# Editing a minibinder against bacterial cytidine deaminase

The target is a bacterial cytidine deaminase.

Target sequence: MTEVVVPDVLLGLARQARENAYAPYSRFLVGAALVTRDGRQFTGCNVENASYGLCNCAERTALFAAVAAGCRPGDFAAIAVIGDTPSPISPCGACRQVMSELCDDTMPVWLGNLTGAVQETTVQTLLPGSFRLAG

Starting binder: GVKVDVDDDKGIIEIRFKDRKHGFALIKNDRGQFFDIRLFDDVLFLYYKNKNKGIKRDIVIDLKKDKKVVIDLEDDVKLDVDAKKNVVRIKIQ

Every structure and binding effect described here is computed rather than measured.

## V6->L + F34->V + F45->K

What does V6->L + F34->V + F45->K do to the starting binder?

It is expected to enhance affinity, so this mutant becomes the parent, the best design so far, on which new edits are made. Binder L6 keeps the contact with target T2 and also reaches target V4. Binder V34 only grazes target R37, where phenylalanine lay against target D38, and binder K45 gives up target T106. The longer leucine may help, but no edit can be credited alone.

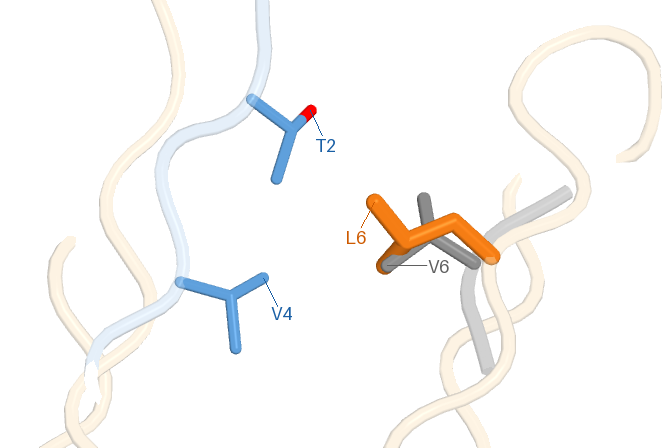
V6->L beside target T2 and V4, with the old binder laid onto the new pose, the old side chain gray, the new one orange and target residues blue. Only one of the repeated predictions is pictured each time, with dashes for its possible hydrogen bonds; a bond that most other predictions lack is treated as absent in the text.

## V4->F + F24->V + D30->Y

How does V4->F + F24->V + D30->Y fare?

The mutant is far less likely to bind, by the model, and cannot be placed reliably on the target. In the parent, binder F24 rests on a hydrophobic patch of target V5, V35, A77, A78, P108 and W110. Valine may be too small to cover it, though the other edits could also matter.

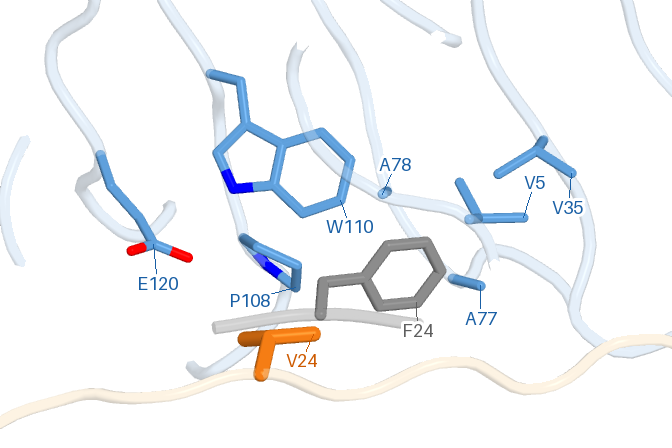
F24->V with target V35, A77, A78, P108 and W110.

## G23->S

What comes of G23->S?

The modelled interface improves, and the edit is carried forward. Glycine only brushes target W110, and serine makes no lasting contact, but neighbouring binder H22 gains packing on target P108 and a hydrogen bond to the backbone of target T121. Serine, being less flexible, may steady the strand.

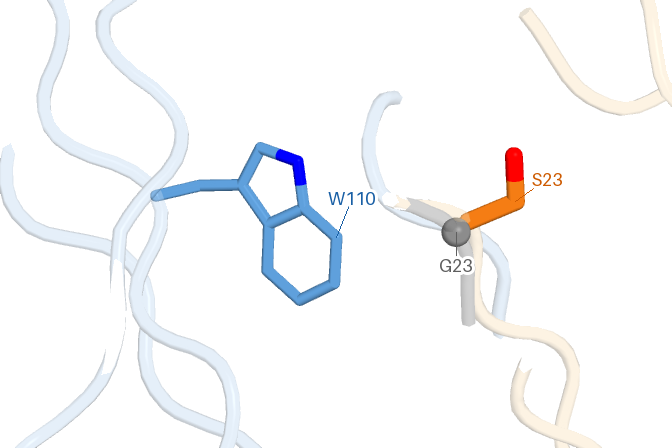
G23->S near target W110.

## V2->L

Does V2->L change the prediction?

Yes, it is predicted to diminish binding, and the parent stays. Binder V2 lies against target V6, whereas leucine finds no stable partner. The β-branched valine may suit this strand better.

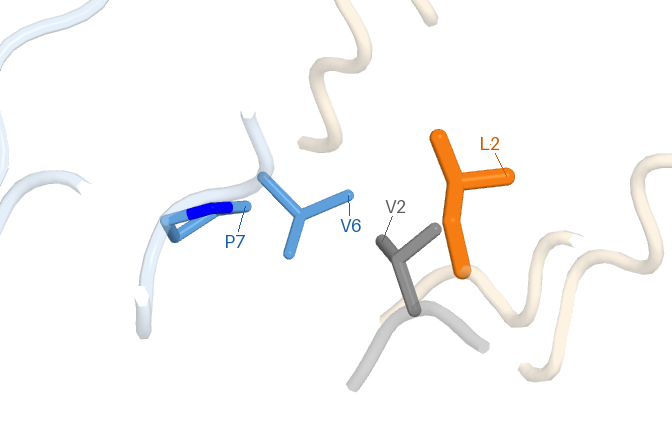
V2->L near target V6 and P7.

## K28->E

What happens when K28->E reverses a charge?

The edit is expected to reduce affinity sharply. Either residue pairs its backbone with that of target E3, so strand pairing does not explain the drop. Repulsion from the target's acidic E3 and D38 may contribute, although charge need not be the whole story.

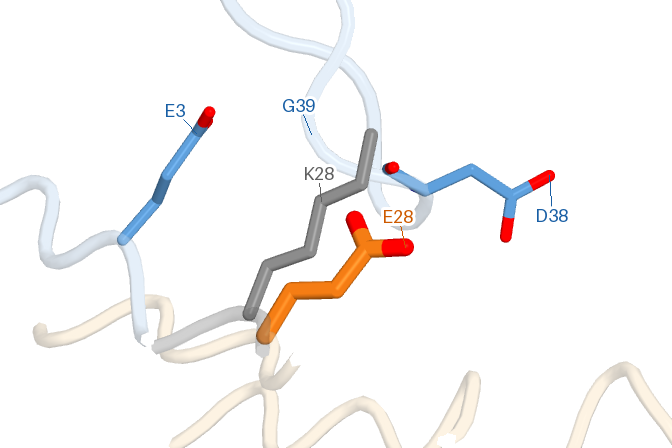
K28->E with target E3, D38 and G39.

## L26->H + K28->R

How does L26->H + K28->R compare with the parent?

It is far inferior by the score. Both positions keep their backbone pairing. Binder H26 adds contact with target V35 and a hydrogen bond to the backbone of target G39, while binder R28 forms a salt bridge with target E3. These gains do not explain the result, though binder F24 also shifts away from target V35 and A77.

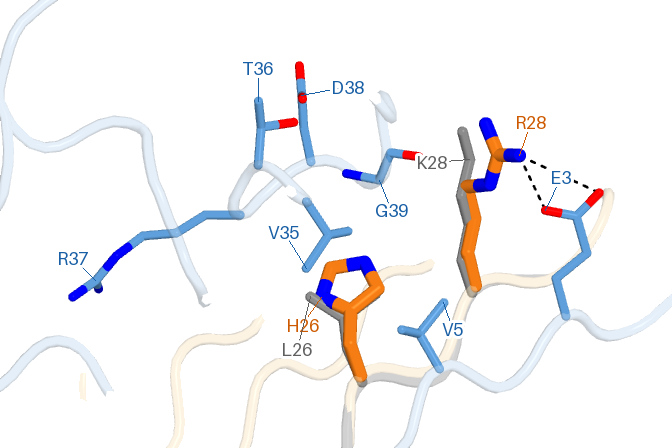
L26->H + K28->R with target E3, V5, V35, R37 and G39.

## A25->F + R38->Q + Y47->H

Where does A25->F + R38->Q + Y47->H lead?

The modelled interface deteriorates. Binder F25, like alanine, hardly meets the target. Binder Q38 removes a positive charge near target R37 and hydrogen-bonds to the backbone of target A77, and binder H47 adds a hydrogen bond to target R37. These changes look favorable, so the loss goes unexplained.

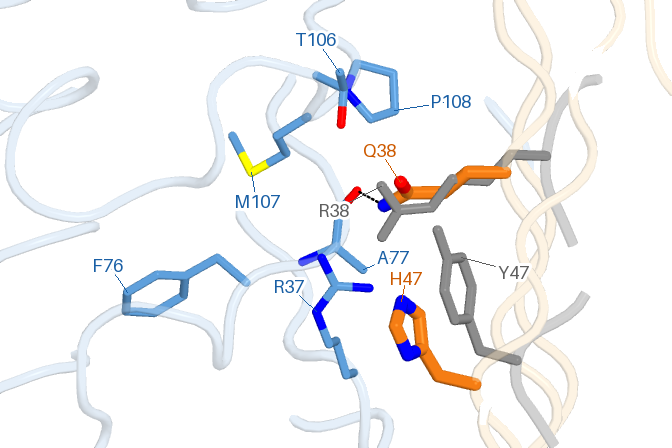
R38->Q + Y47->H with target R37, A77, T106 and P108.

## H22->R

What is the effect of H22->R?

By the model, this mutant is less likely to bind. Histidine touches target P108, W110, E120 and T121 and hydrogen-bonds to the T121 backbone. Arginine keeps only the packing on E120 and T121, which suggests that a compact ring fits here better than a long, charged chain.

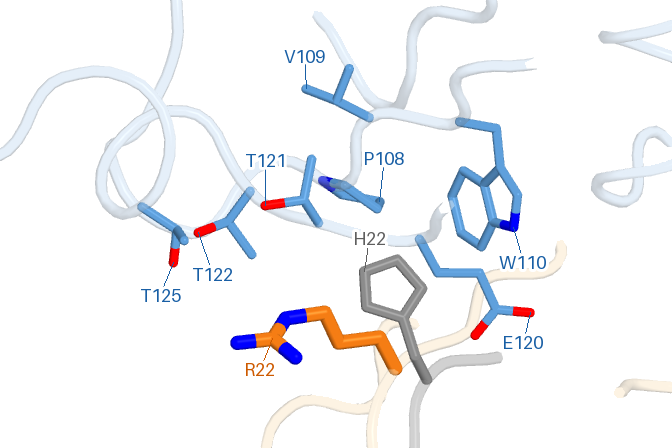
H22->R with target P108, W110, E120 and T121.

## F24->L + I27->L

How does the binder take F24->L + I27->L?

The pair is predicted to diminish binding greatly, and no dependable bound arrangement emerges. In the parent, binder F24 covers the patch around target W110, and binder I27 touches target V4. Leucine may be a poor substitute for the broad ring, but the two effects cannot be separated.

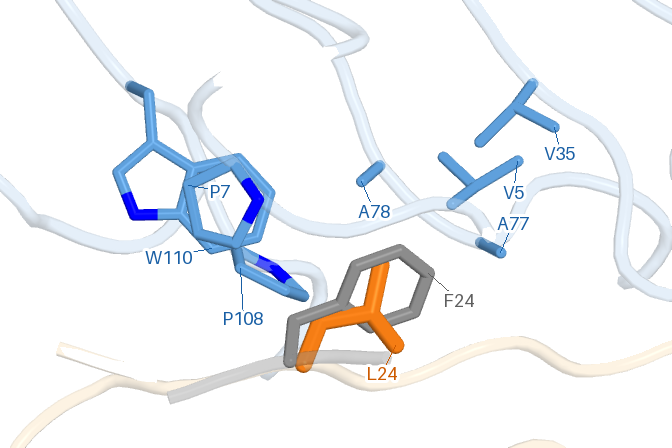
F24->L with target V35, A77, A78, P108 and W110.

## D8->F + D30->L

What if D8->F + D30->L makes two loop positions hydrophobic?

The mutant is inferior by the score. Binder position 8 still only skims target T2. Binder L30 leans on target M1 but loses the aspartate's hydrogen bonds to that residue's backbone, which may be a poor trade.

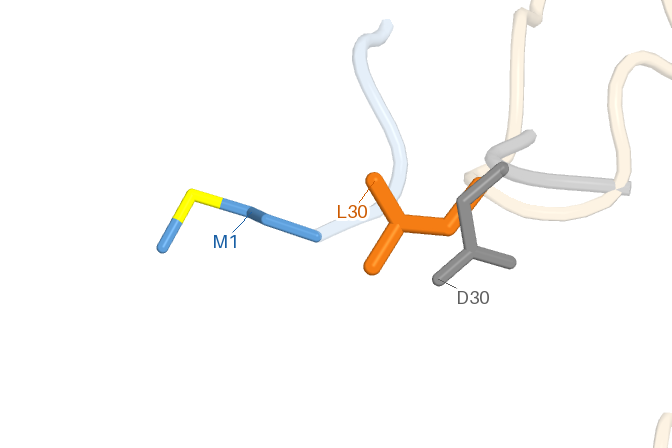
D30->L beside target M1.

## H22->R + K28->R

How do the edits H22->R + K28->R behave together?

They are expected to reduce affinity steeply. Binder R22 again loses target P108, W110 and the hydrogen bond to target T121. Binder R28 gains a salt bridge with target E3 and a hydrogen bond to the backbone of target D38. Since H22->R alone costs less on the same parent, K28->R appears to add harm despite its new contacts.

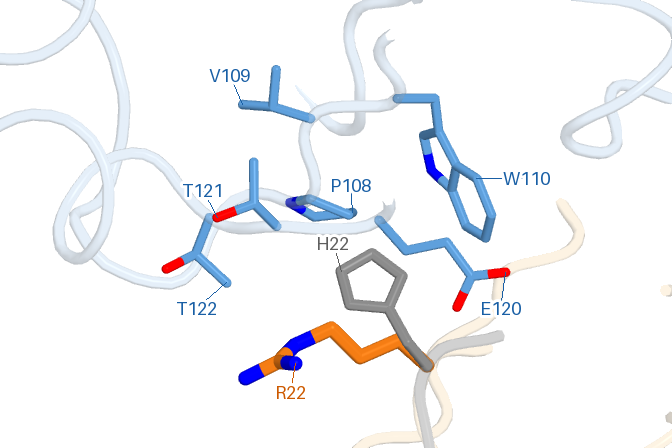
H22->R with target P108, W110, E120, T121 and T122.

## V2->L + V34->E

What does the model make of V2->L + V34->E?

It finds the mutant less likely to bind. Binder L2 keeps target V6 this time, but binder E34 loses the valine's contact with target D38, perhaps through repulsion. Binder H22 also slips off target P108, W110 and E120. V2->L is unfavorable alone, so the glutamate's share is unclear.

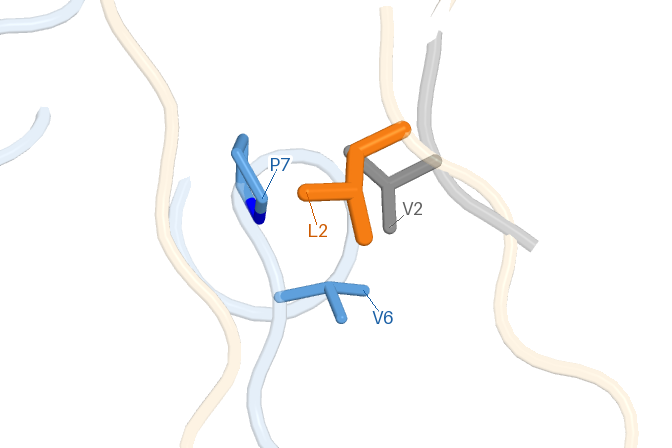
V2->L beside target V6 and P7.

## F24->I + L26->M + K28->R

What follows from F24->I + L26->M + K28->R?

The modelled interface deteriorates severely, leaving the binder's placement uncertain. All three edits fall on the binder strand that pairs with target E3 and V5 and covers the hydrophobic patch. Altering both the ring and its neighbours may disrupt that fit.

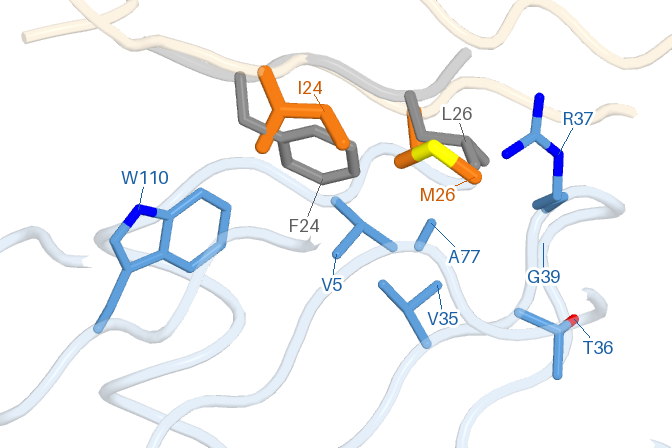
F24->I + L26->M with target V5, V35, R37, A77 and W110.

## F40->M + Y47->H

How does F40->M + Y47->H turn out?

It is predicted to boost binding, and the mutant becomes the parent. Binder M40 reaches target P108, whereas the parent's phenylalanine has no consistent contact. Binder H47 keeps the tyrosine's packing on target R37 and adds a hydrogen bond. Meanwhile, binder F24 gains target V5 and V6 and leaves target A77. Flexible methionine and hydrogen-bonding histidine may both help, but neither is tested alone.

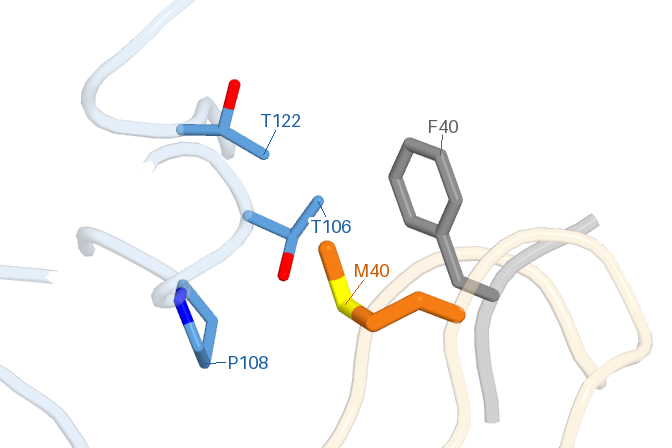
F40->M with target T106, P108 and T122.

## V2->A + L26->A

What does trimming side chains with V2->A + L26->A do?

The result is far inferior to the new parent by the score. Binder A2 keeps target V6 but loses target P7. Binder A26 still pairs with the backbone of target V5, yet no longer reaches target V35, R37 or G39. Strand pairing apparently needs side-chain packing alongside it.

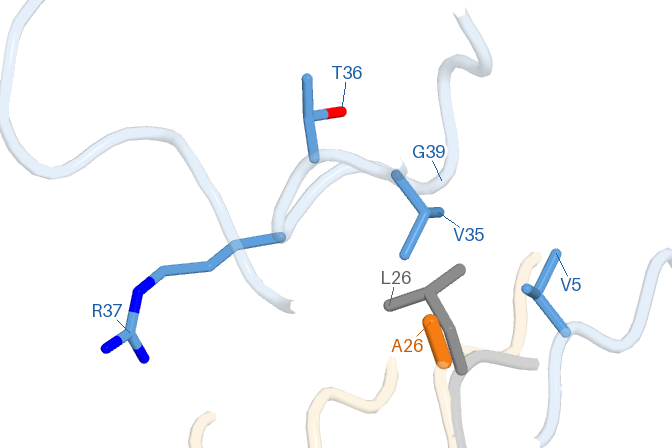
L26->A with target V5, V35, R37 and G39.

## H22->S + F24->I

What happens when H22->S + F24->I replaces two rings?

Binding becomes much less likely, by the model. Binder S22 retains only a faint touch on target E120. Binder I24 meets target P7, A77 and W110 but misses target V5, V6, L10, V35 and A78, which phenylalanine reaches. Both smaller residues probably leave surface uncovered.

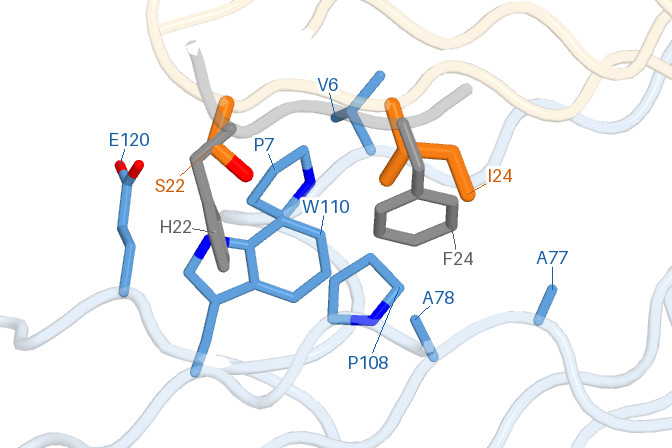
H22->S + F24->I with target P7, A77, P108, W110 and E120.

## A25->R + L26->K

How does the binder respond to A25->R + L26->K?

The edits are expected to reduce affinity greatly, and the model settles on no trustworthy complex. In the parent, binder A25 is only lightly engaged, while binder L26 sits against target V35, R37 and G39. Lysine there may be repelled by target R37, though the new arginine could also contribute.

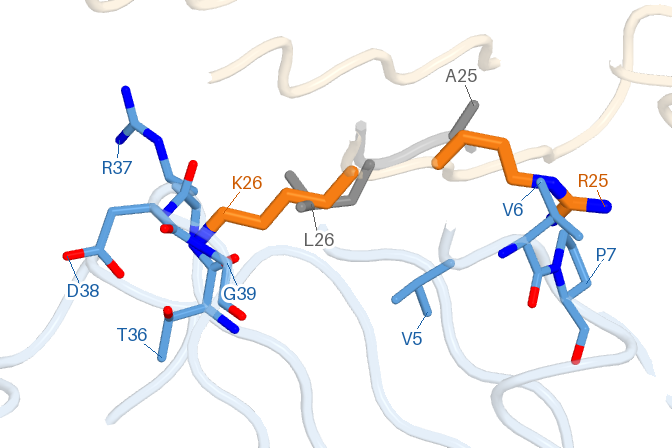
A25->R + L26->K laid onto the parent's pose, with target V5, V6, R37 and G39.

## The final design and what the target wants

The best design carries V6->L + G23->S + F34->V + F40->M + F45->K + Y47->H and is far superior to the start by the score, with a confidently predicted interface.

Final binder: GVKVDLDDDKGIIEIRFKDRKHSFALIKNDRGQVFDIRLMDDVLKLHYKNKNKGIKRDIVIDLKKDKKVVIDLEDDVKLDVDAKKNVVRIKIQ

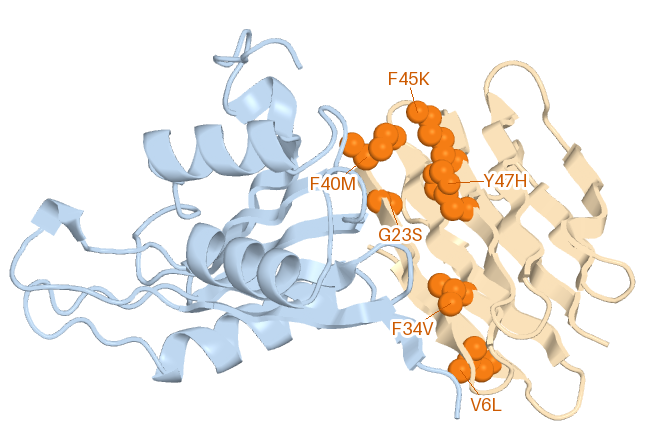
The whole final complex, with the target pale blue, the binder pale orange and side chains that differ from the start as orange spheres.

The predictions favor a binder strand whose backbone pairs with target V5 and E3 through binder L26 and K28. On that strand they favor phenylalanine at 24 for the hydrophobic patch around target V35 and W110, leucine at 26 for packing, histidine at 22 for target P108 and T121, serine at 23 and lysine at 28. Single edits support the choices at 22, 23 and 28, while those at 24 and 26 rest on combined edits.

Around this core, hydrophobic binder V2, V4 and L6 line the target's N-terminal stretch, and binder D30 hydrogen-bonds to target M1. Binder D36 and H47 give target R37 polar partners, binder R38 forms a salt bridge with target D104, and binder M40 touches target P108.

The predictions disfavor mutants that lose the rings at binder 22 or 24, replace binder L26, put glutamate or arginine at binder 28, or swap binder V2 for leucine. Extra hydrogen bonds and salt bridges do not by themselves ensure better predicted binding.